Engineer: The target is an HTH arsR-type domain-containing protein from Actinomycetes: MARPRTTPRTVDHPDLAQVDLQQVMEALVDPVRRTVVSQLVRKGEDMSCGTFEAPVSVSTLTHHFNVLREAGVIRQYYVGVTKMNTLRADEMEERFPGLLSAVIAACAAEAGSNVE

The starting nanobody, numbered sequentially rather than by an antibody scheme, is: DVQLVESGGGLVQAGGSLRLSCAASGFAFILHLMYWGRQAPGKGREWVSGISADGEDIAYASSVKGRFTISRDNAKNTLYLQMNNLKPEDTALYYCAKSRYGVPGGDDFDESAYWGQGTQVTVSS

Modelled complex:
């Protein structure tokens, strides 16, 4: 059983039963958002917003986190003043079997072919 | 349902080799960091090795570094442990585990992992 979150604040997240495929697909179409998700998968643990490597401003990255959260791809929570991001991998697999894993596999394949 | 099924254990002479496999189903294997652990008779569980979802980050317990090699085949949803130069102290039940997201970081994989049933490795002197 996972430990309770330590943050005193909560962030609203959708019930994945209420999220449709279109919204998830739209959240994953953007290459910056795919980079965020890929980093969470590669790291295998939760990441603070400031630790992601992305070629966009902080305000733009915040927008991308919100899109991912509203689509149910990530969950966010606070540890003190630090906002943490966790991948809702098992919940997404239950709701849309194979979707997230196929996108991540495709991203890995694309990255391997993106040599000059 | 999550299933992790280990195989490849057995009885082997000291200095010998074994290759363990862990067949995974019921979850998106490619999205998870995977571990090998072991439990010797009368002892607590010991973390042995871990491998990131993409296979790029690998770590070993000091007791096995240089002798054991962890790997994964994401196309086959299978985790492997190649064990070389086996010693009697490697005798244990070996099991694989998958990571859980949303557990604040720590090295205690007992609290942060989902477990298989295990495969017995016995190394005779």

Analyst: Every structure and binding outcome here is predicted, and none is measured.

Engineer: Does Tyr101Asn, in the binder's CDR3, sacrifice binding strength?

Analyst: Yes, predicted strength falls, so the starting design remains the current lead. Tyr101 rests against the target's Gly44, Leu87 and Ala89, whereas the asparagine candidate has no reliable docking position. A small polar amide probably cannot cover that nonpolar patch as a ring does.

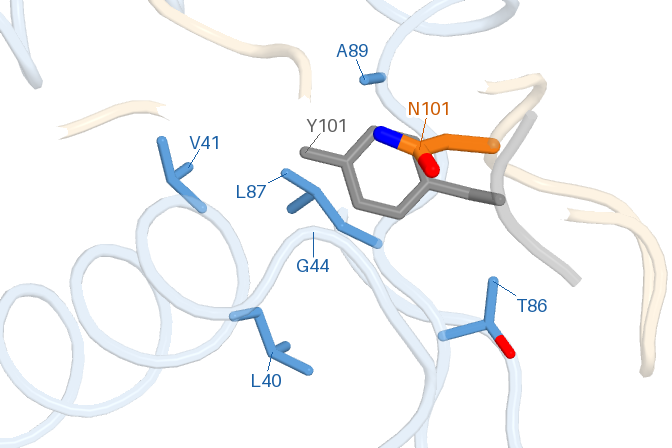
Tyr101Asn, with the old side chain gray, the new one orange and target residues, including Gly44, Leu87 and Ala89, blue. Here and below, any dashes link polar atoms that lie close in one sampled model; the text follows the consensus of the predictions, so the two can differ.

Engineer: Can you tell me whether His32Tyr, in CDR1, improves affinity?

Analyst: Yes, predicted affinity improves, and this candidate becomes the current lead. Both side chains hydrogen-bond to the target's Asp90, but the longer tyrosine may place its donor better. Elsewhere, the binder's Glu56 gains contact with the target's Arg42.

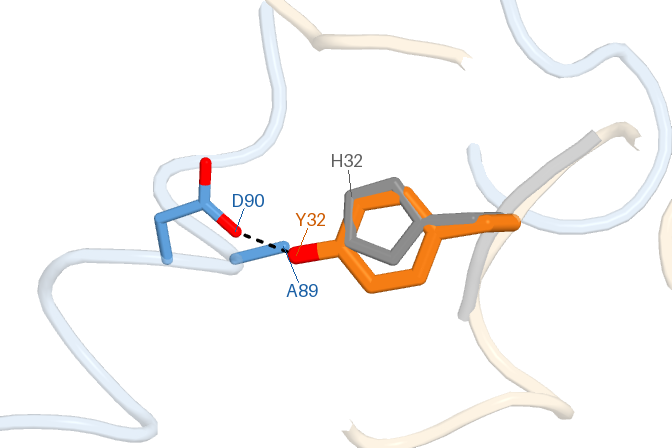
His32Tyr beside the target's Ala89 and Asp90.

Engineer: Is the Gly105Pro candidate a stronger binder than the current lead?

Analyst: Yes, it is modelled as stronger, so the edit is carried forward with His32Tyr. This CDR3 glycine has no consistent partner, while proline lies against the target's Glu45, Asp46 and Met84. The binder's Val103 also gains a backbone hydrogen bond to that aspartate. Added surface and a stiffer loop plausibly outweigh the contacts lost with the target's Ser101 and Arg42.

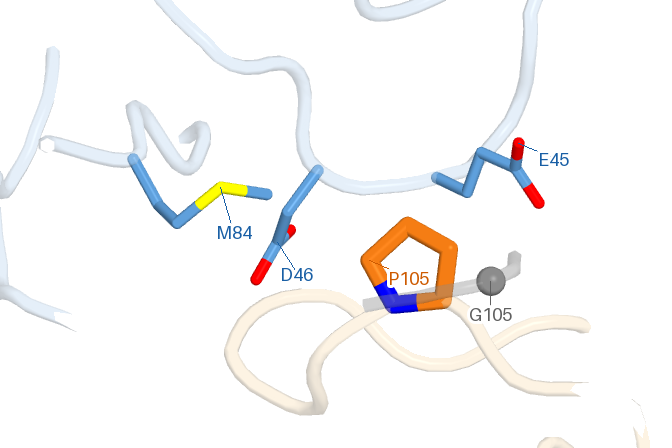
Gly105Pro near the target's Glu45, Asp46 and Met84, with the old binder laid onto the new pose.

Engineer: Does Val103Lys, in the same loop, leave binding intact?

Analyst: Yes, predicted binding is essentially untouched, and the current lead keeps valine. Either residue makes the backbone hydrogen bond to the target's Asp46, which may be why the side chain matters little. Contacts with the target's Ser101 and Arg42 return elsewhere, without evident benefit.

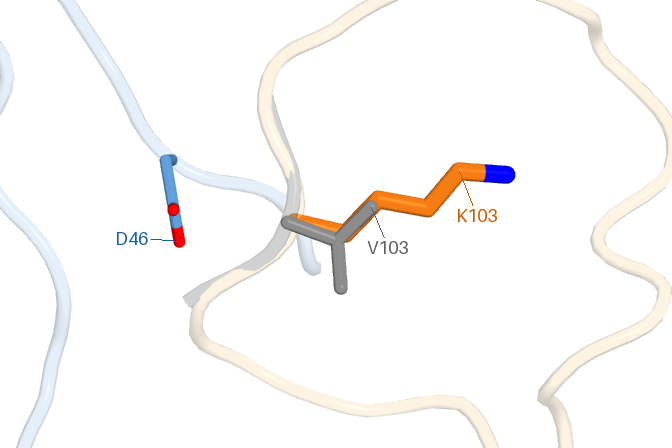
Val103Lys beside the target's Asp46.

Engineer: Does Tyr32Phe cost binding strength?

Analyst: Yes, computed strength drops, so tyrosine stays. Phenylalanine touches the target's Ala89 but lacks the hydroxyl that bonds to Asp90. Since histidine also makes that bond, tyrosine's advantage seems to lie in combining a donor with a larger ring.

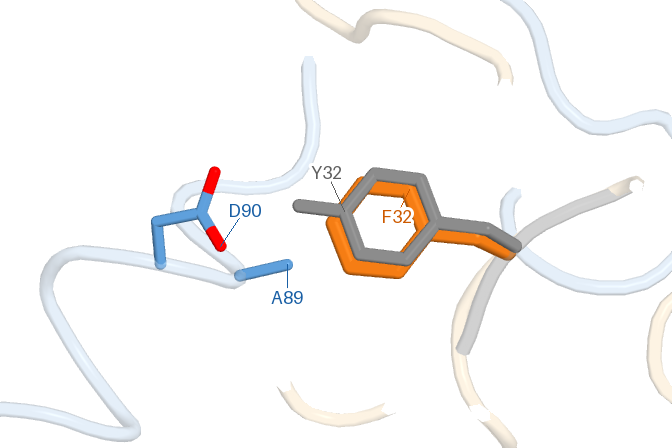
Tyr32Phe beside the target's Ala89 and Asp90.

Engineer: Does Ala28Leu, in CDR1, improve affinity for the target?

Analyst: No, predicted affinity drops sharply, and the edit is set aside. Alanine's methyl sits against the target's Glu93, and with leucine no dependable complex emerges. There may be too little room for a branched, greasy side chain beside that acid.

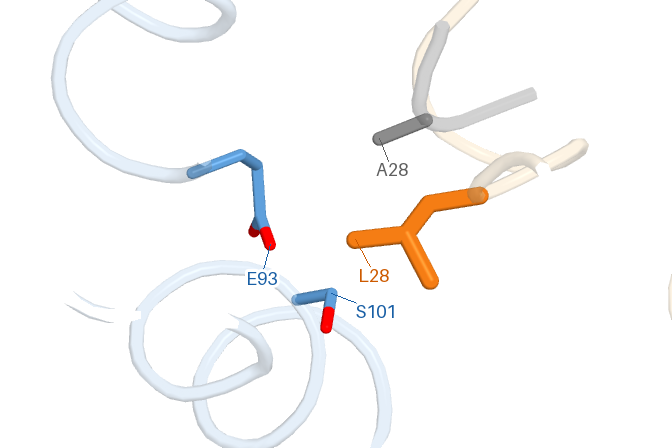
Ala28Leu near the target's Glu93 and Ser101.

Engineer: Does the Tyr101Lys candidate bind more strongly than the current lead?

Analyst: No, it is predicted to be far weaker, so tyrosine is kept. Lysine trades the ring's contacts with the target's Leu87 and Ala89 for contact with Gly44 and a salt bridge to Asp46. Meanwhile, the binder's Gly102 and Val103 lose their backbone hydrogen bonds to the target. The new charge pair apparently cannot repay those losses.

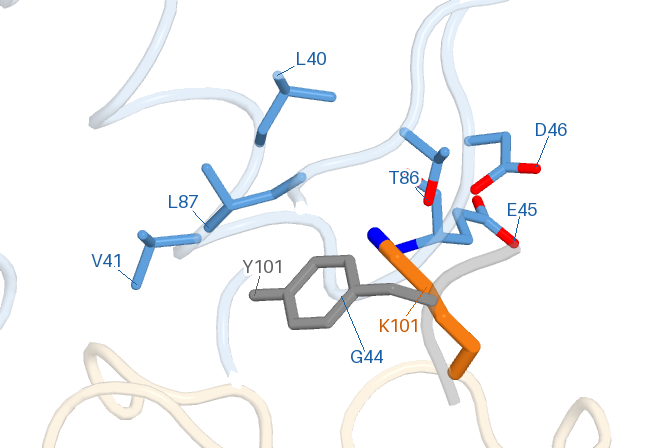
Tyr101Lys among target residues including Gly44, Asp46, Thr86 and Leu87.

Engineer: Does Tyr32Glu leave binding intact?

Analyst: No, it severely impairs modelled binding and is not kept. Tyrosine donates a hydrogen bond to the target's Asp90, while the glutamate candidate cannot be placed with confidence. A carboxylate offers neither ring nor donor, and would probably repel that aspartate.

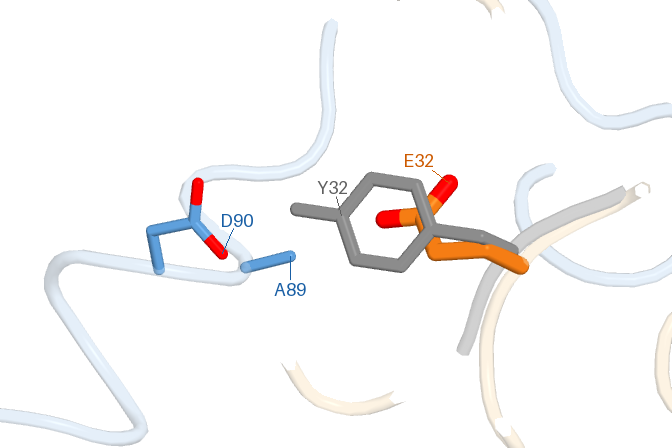
Tyr32Glu near the target's Ala89 and Asp90, with the candidate laid onto the earlier design's pose.

Engineer: Does Tyr101Gln sacrifice binding strength?

Analyst: Yes, a great deal of predicted strength is lost, and the current lead stands. Without the ring against the target's Leu87 and Ala89, the binding mode becomes uncertain. Asparagine, lysine and glutamine all fall short, suggesting that this patch needs a broad, largely nonpolar face.

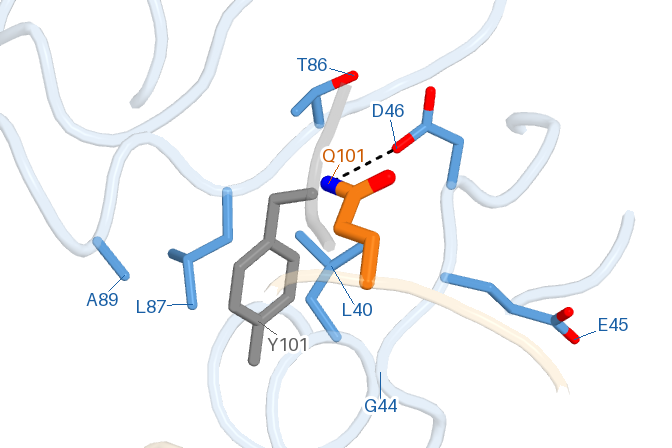
Tyr101Gln among target residues including Gly44, Leu87 and Ala89.

Engineer: Can you tell me whether Leu31Arg, in CDR1, raises affinity?

Analyst: No, expected affinity falls steeply, so leucine stays. It nestles against the target's Glu93, Leu100 and Ile104, whereas arginine yields no convincing arrangement. Burying a charge among those hydrophobic helix residues is likely costly, even with a glutamate nearby.

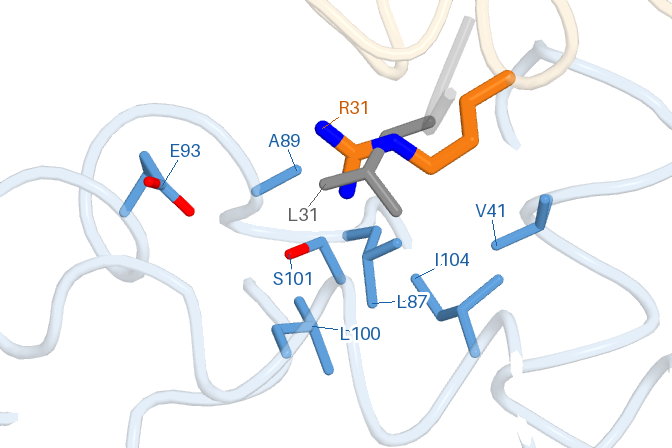
Leu31Arg among target residues including Val41, Glu93, Leu100 and Ile104.

Engineer: Is the Ser52Asp candidate, edited in CDR2, stronger than the current lead?

Analyst: No, it is computed to be weaker, and serine is retained. Serine only grazes the target's Arg42, while aspartate forms a salt bridge with it, so the contacts do not explain the loss. One possibility is that another acid sits poorly near the binder's own Asp54, Glu56 and Asp57.

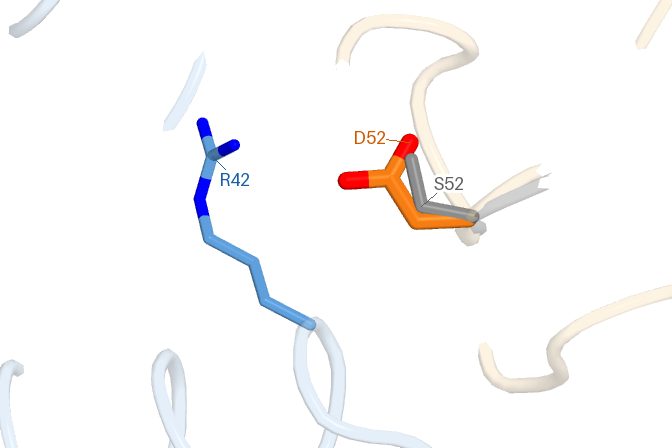
Ser52Asp beside the target's Arg42.

Engineer: Does binding stay intact with Gly102Asp, in CDR3?

Analyst: No, predicted binding is impaired, so glycine stays. The backbone hydrogen bonds to the target's Asp46 and Thr86 survive, and aspartate adds packing against Thr86 and a salt bridge to Arg75. However, it brings negative charge close to Asp46, and the binder's Pro105 loses touch with the target's Glu45. Repulsion may outweigh the gains.

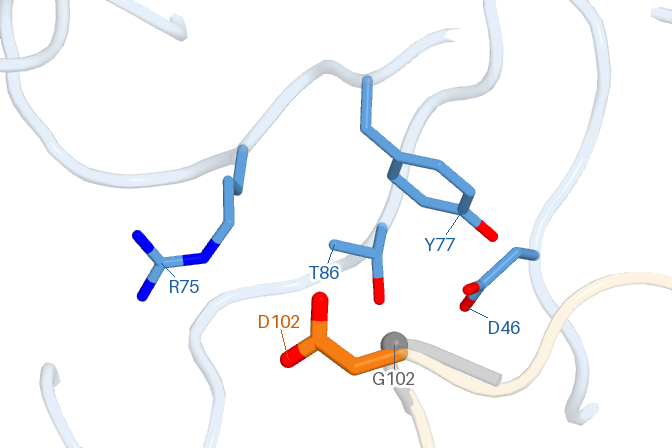
Gly102Asp among the target's Asp46, Arg75, Tyr77 and Thr86.

Engineer: Does Leu33Phe, in CDR1, give up binding strength?

Analyst: Yes, the predicted loss is large, and the edit is dropped. Leucine fits against the target's Gly44, but the phenylalanine candidate finds no trustworthy fit. Touching a glycine means lying close to the target's backbone, where a rigid ring may be too bulky.

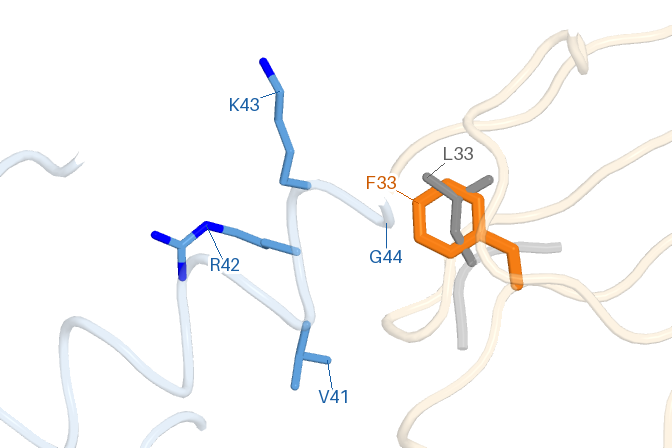
Leu33Phe beside the target's Val41, Arg42, Lys43 and Gly44.

Engineer: Does Ser99Arg, in CDR3, improve affinity?

Analyst: Yes, modelled affinity improves, and the edit joins the current lead. Serine merely brushes the target's Gly44, while arginine reaches far enough to lie against Glu45. Positive charge probably suits that acidic loop, although the contact is not a salt bridge. The binder's Leu31 also gains contact with the target's Val41, and its Lys98 forms a salt bridge to the target's Asp90.

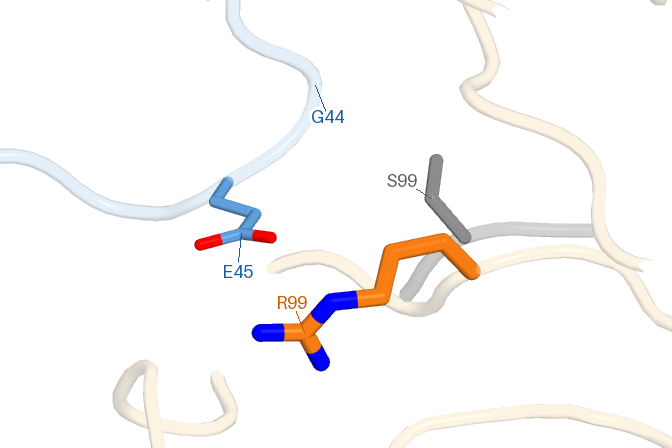
Ser99Arg beside the target's Gly44 and Glu45.

Engineer: Is the Arg99Glu candidate a stronger binder than the current lead?

Analyst: No, it is expected to be much weaker, so arginine remains. The contact with the target's Glu45 gives way to an ill-defined complex. Glutamate would put acid beside acid, which supports the idea that charge matters here.

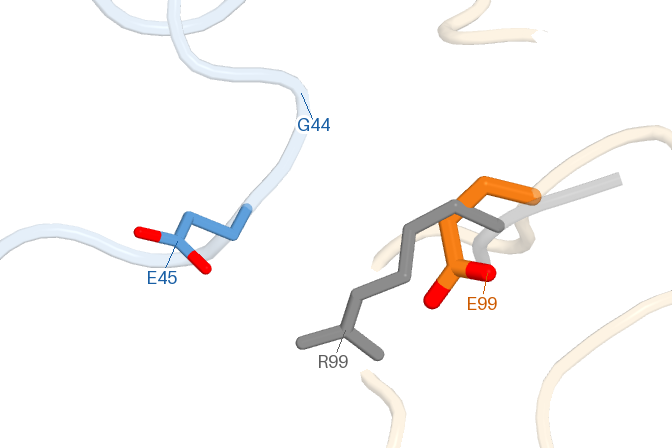
Arg99Glu beside the target's Gly44 and Glu45.

Engineer: Does Ile30Val, in CDR1, leave binding intact?

Analyst: Yes, computed binding is about the same, and isoleucine is kept. It leans on the target's Ser101, while the shorter valine only skims Ser101 and Val41. That bit of packing appears to contribute little.

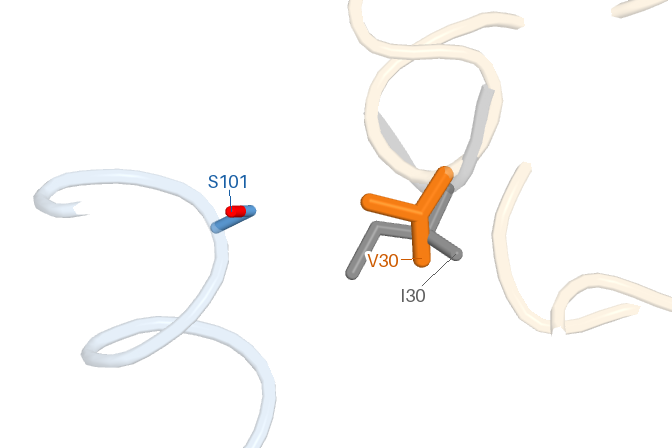
Ile30Val beside the target's Ser101.

Engineer: Does Asp57Gln, in CDR2, sacrifice binding strength?

Analyst: No, predicted strength is preserved, and the current lead is unchanged. Aspartate forms a salt bridge with the target's Arg42, which glutamine hardly reaches. The bridge seems dispensable, perhaps because water competes for it or because the binder's Asp54 can pair with the same arginine.

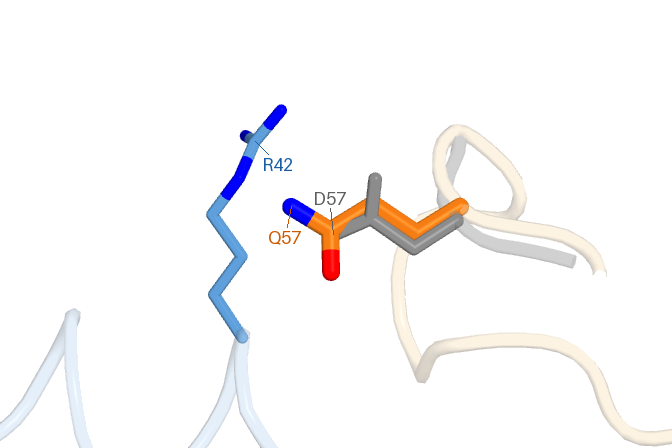
Asp57Gln beside the target's Arg42.

Engineer: Which design comes out best overall?

Analyst: His32Tyr+Gly105Pro+Ser99Arg, which has a confidently modelled interface and is predicted to bind far better than the start. Its sequence is: DVQLVESGGGLVQAGGSLRLSCAASGFAFILYLMYWGRQAPGKGREWVSGISADGEDIAYASSVKGRFTISRDNAKNTLYLQMNNLKPEDTALYYCAKRRYGVPPGDDFDESAYWGQGTQVTVSS

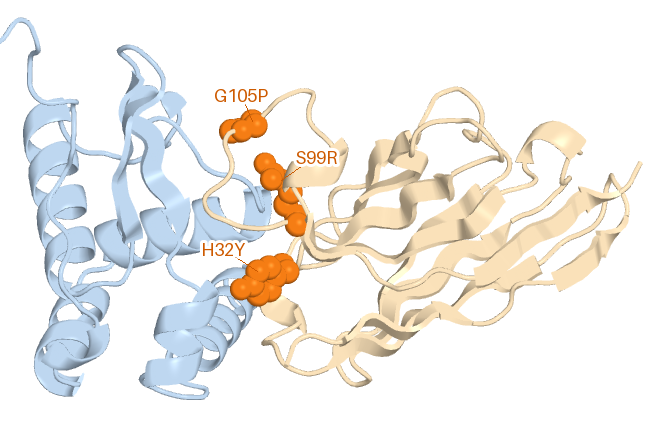
The whole final complex, with the target pale blue, the binder pale orange and the side chains of His32Tyr+Gly105Pro+Ser99Arg as orange spheres.

Engineer: What does this target want from a binder?

Analyst: In the binder's CDR1, the predictions favor closely fitted side chains: a small Ala28 against the target's Glu93, a hydrophobic Leu31 against Val41, Leu100 and Ile104, and an aliphatic Leu33 against Gly44. Binder position 32 does best with tyrosine, offering a ring to the target's Ala89 and a donor to Asp90, which also pairs with the binder's Lys98.

In CDR3, they favor a long, positive Arg99 by the target's Glu45, an aromatic Tyr101 over Leu87 and Ala89, and Pro105 against Glu45, Asp46 and Met84. The binder's Gly102 and Val103 supply backbone hydrogen bonds to the target's Asp46, with the glycine also bonding to Thr86. Binder positions 30, 57 and 103 tolerate the edits tried.

The predictions argue against extra bulk at binder positions 28 and 33, a charge at 31, polar replacements for the ring at 101, and acids at 32, 99 or 102, which face the target's own acids. They also caution against valuing a salt bridge alone, since the new ones at binder positions 52, 101 and 102 each come with weaker predicted binding.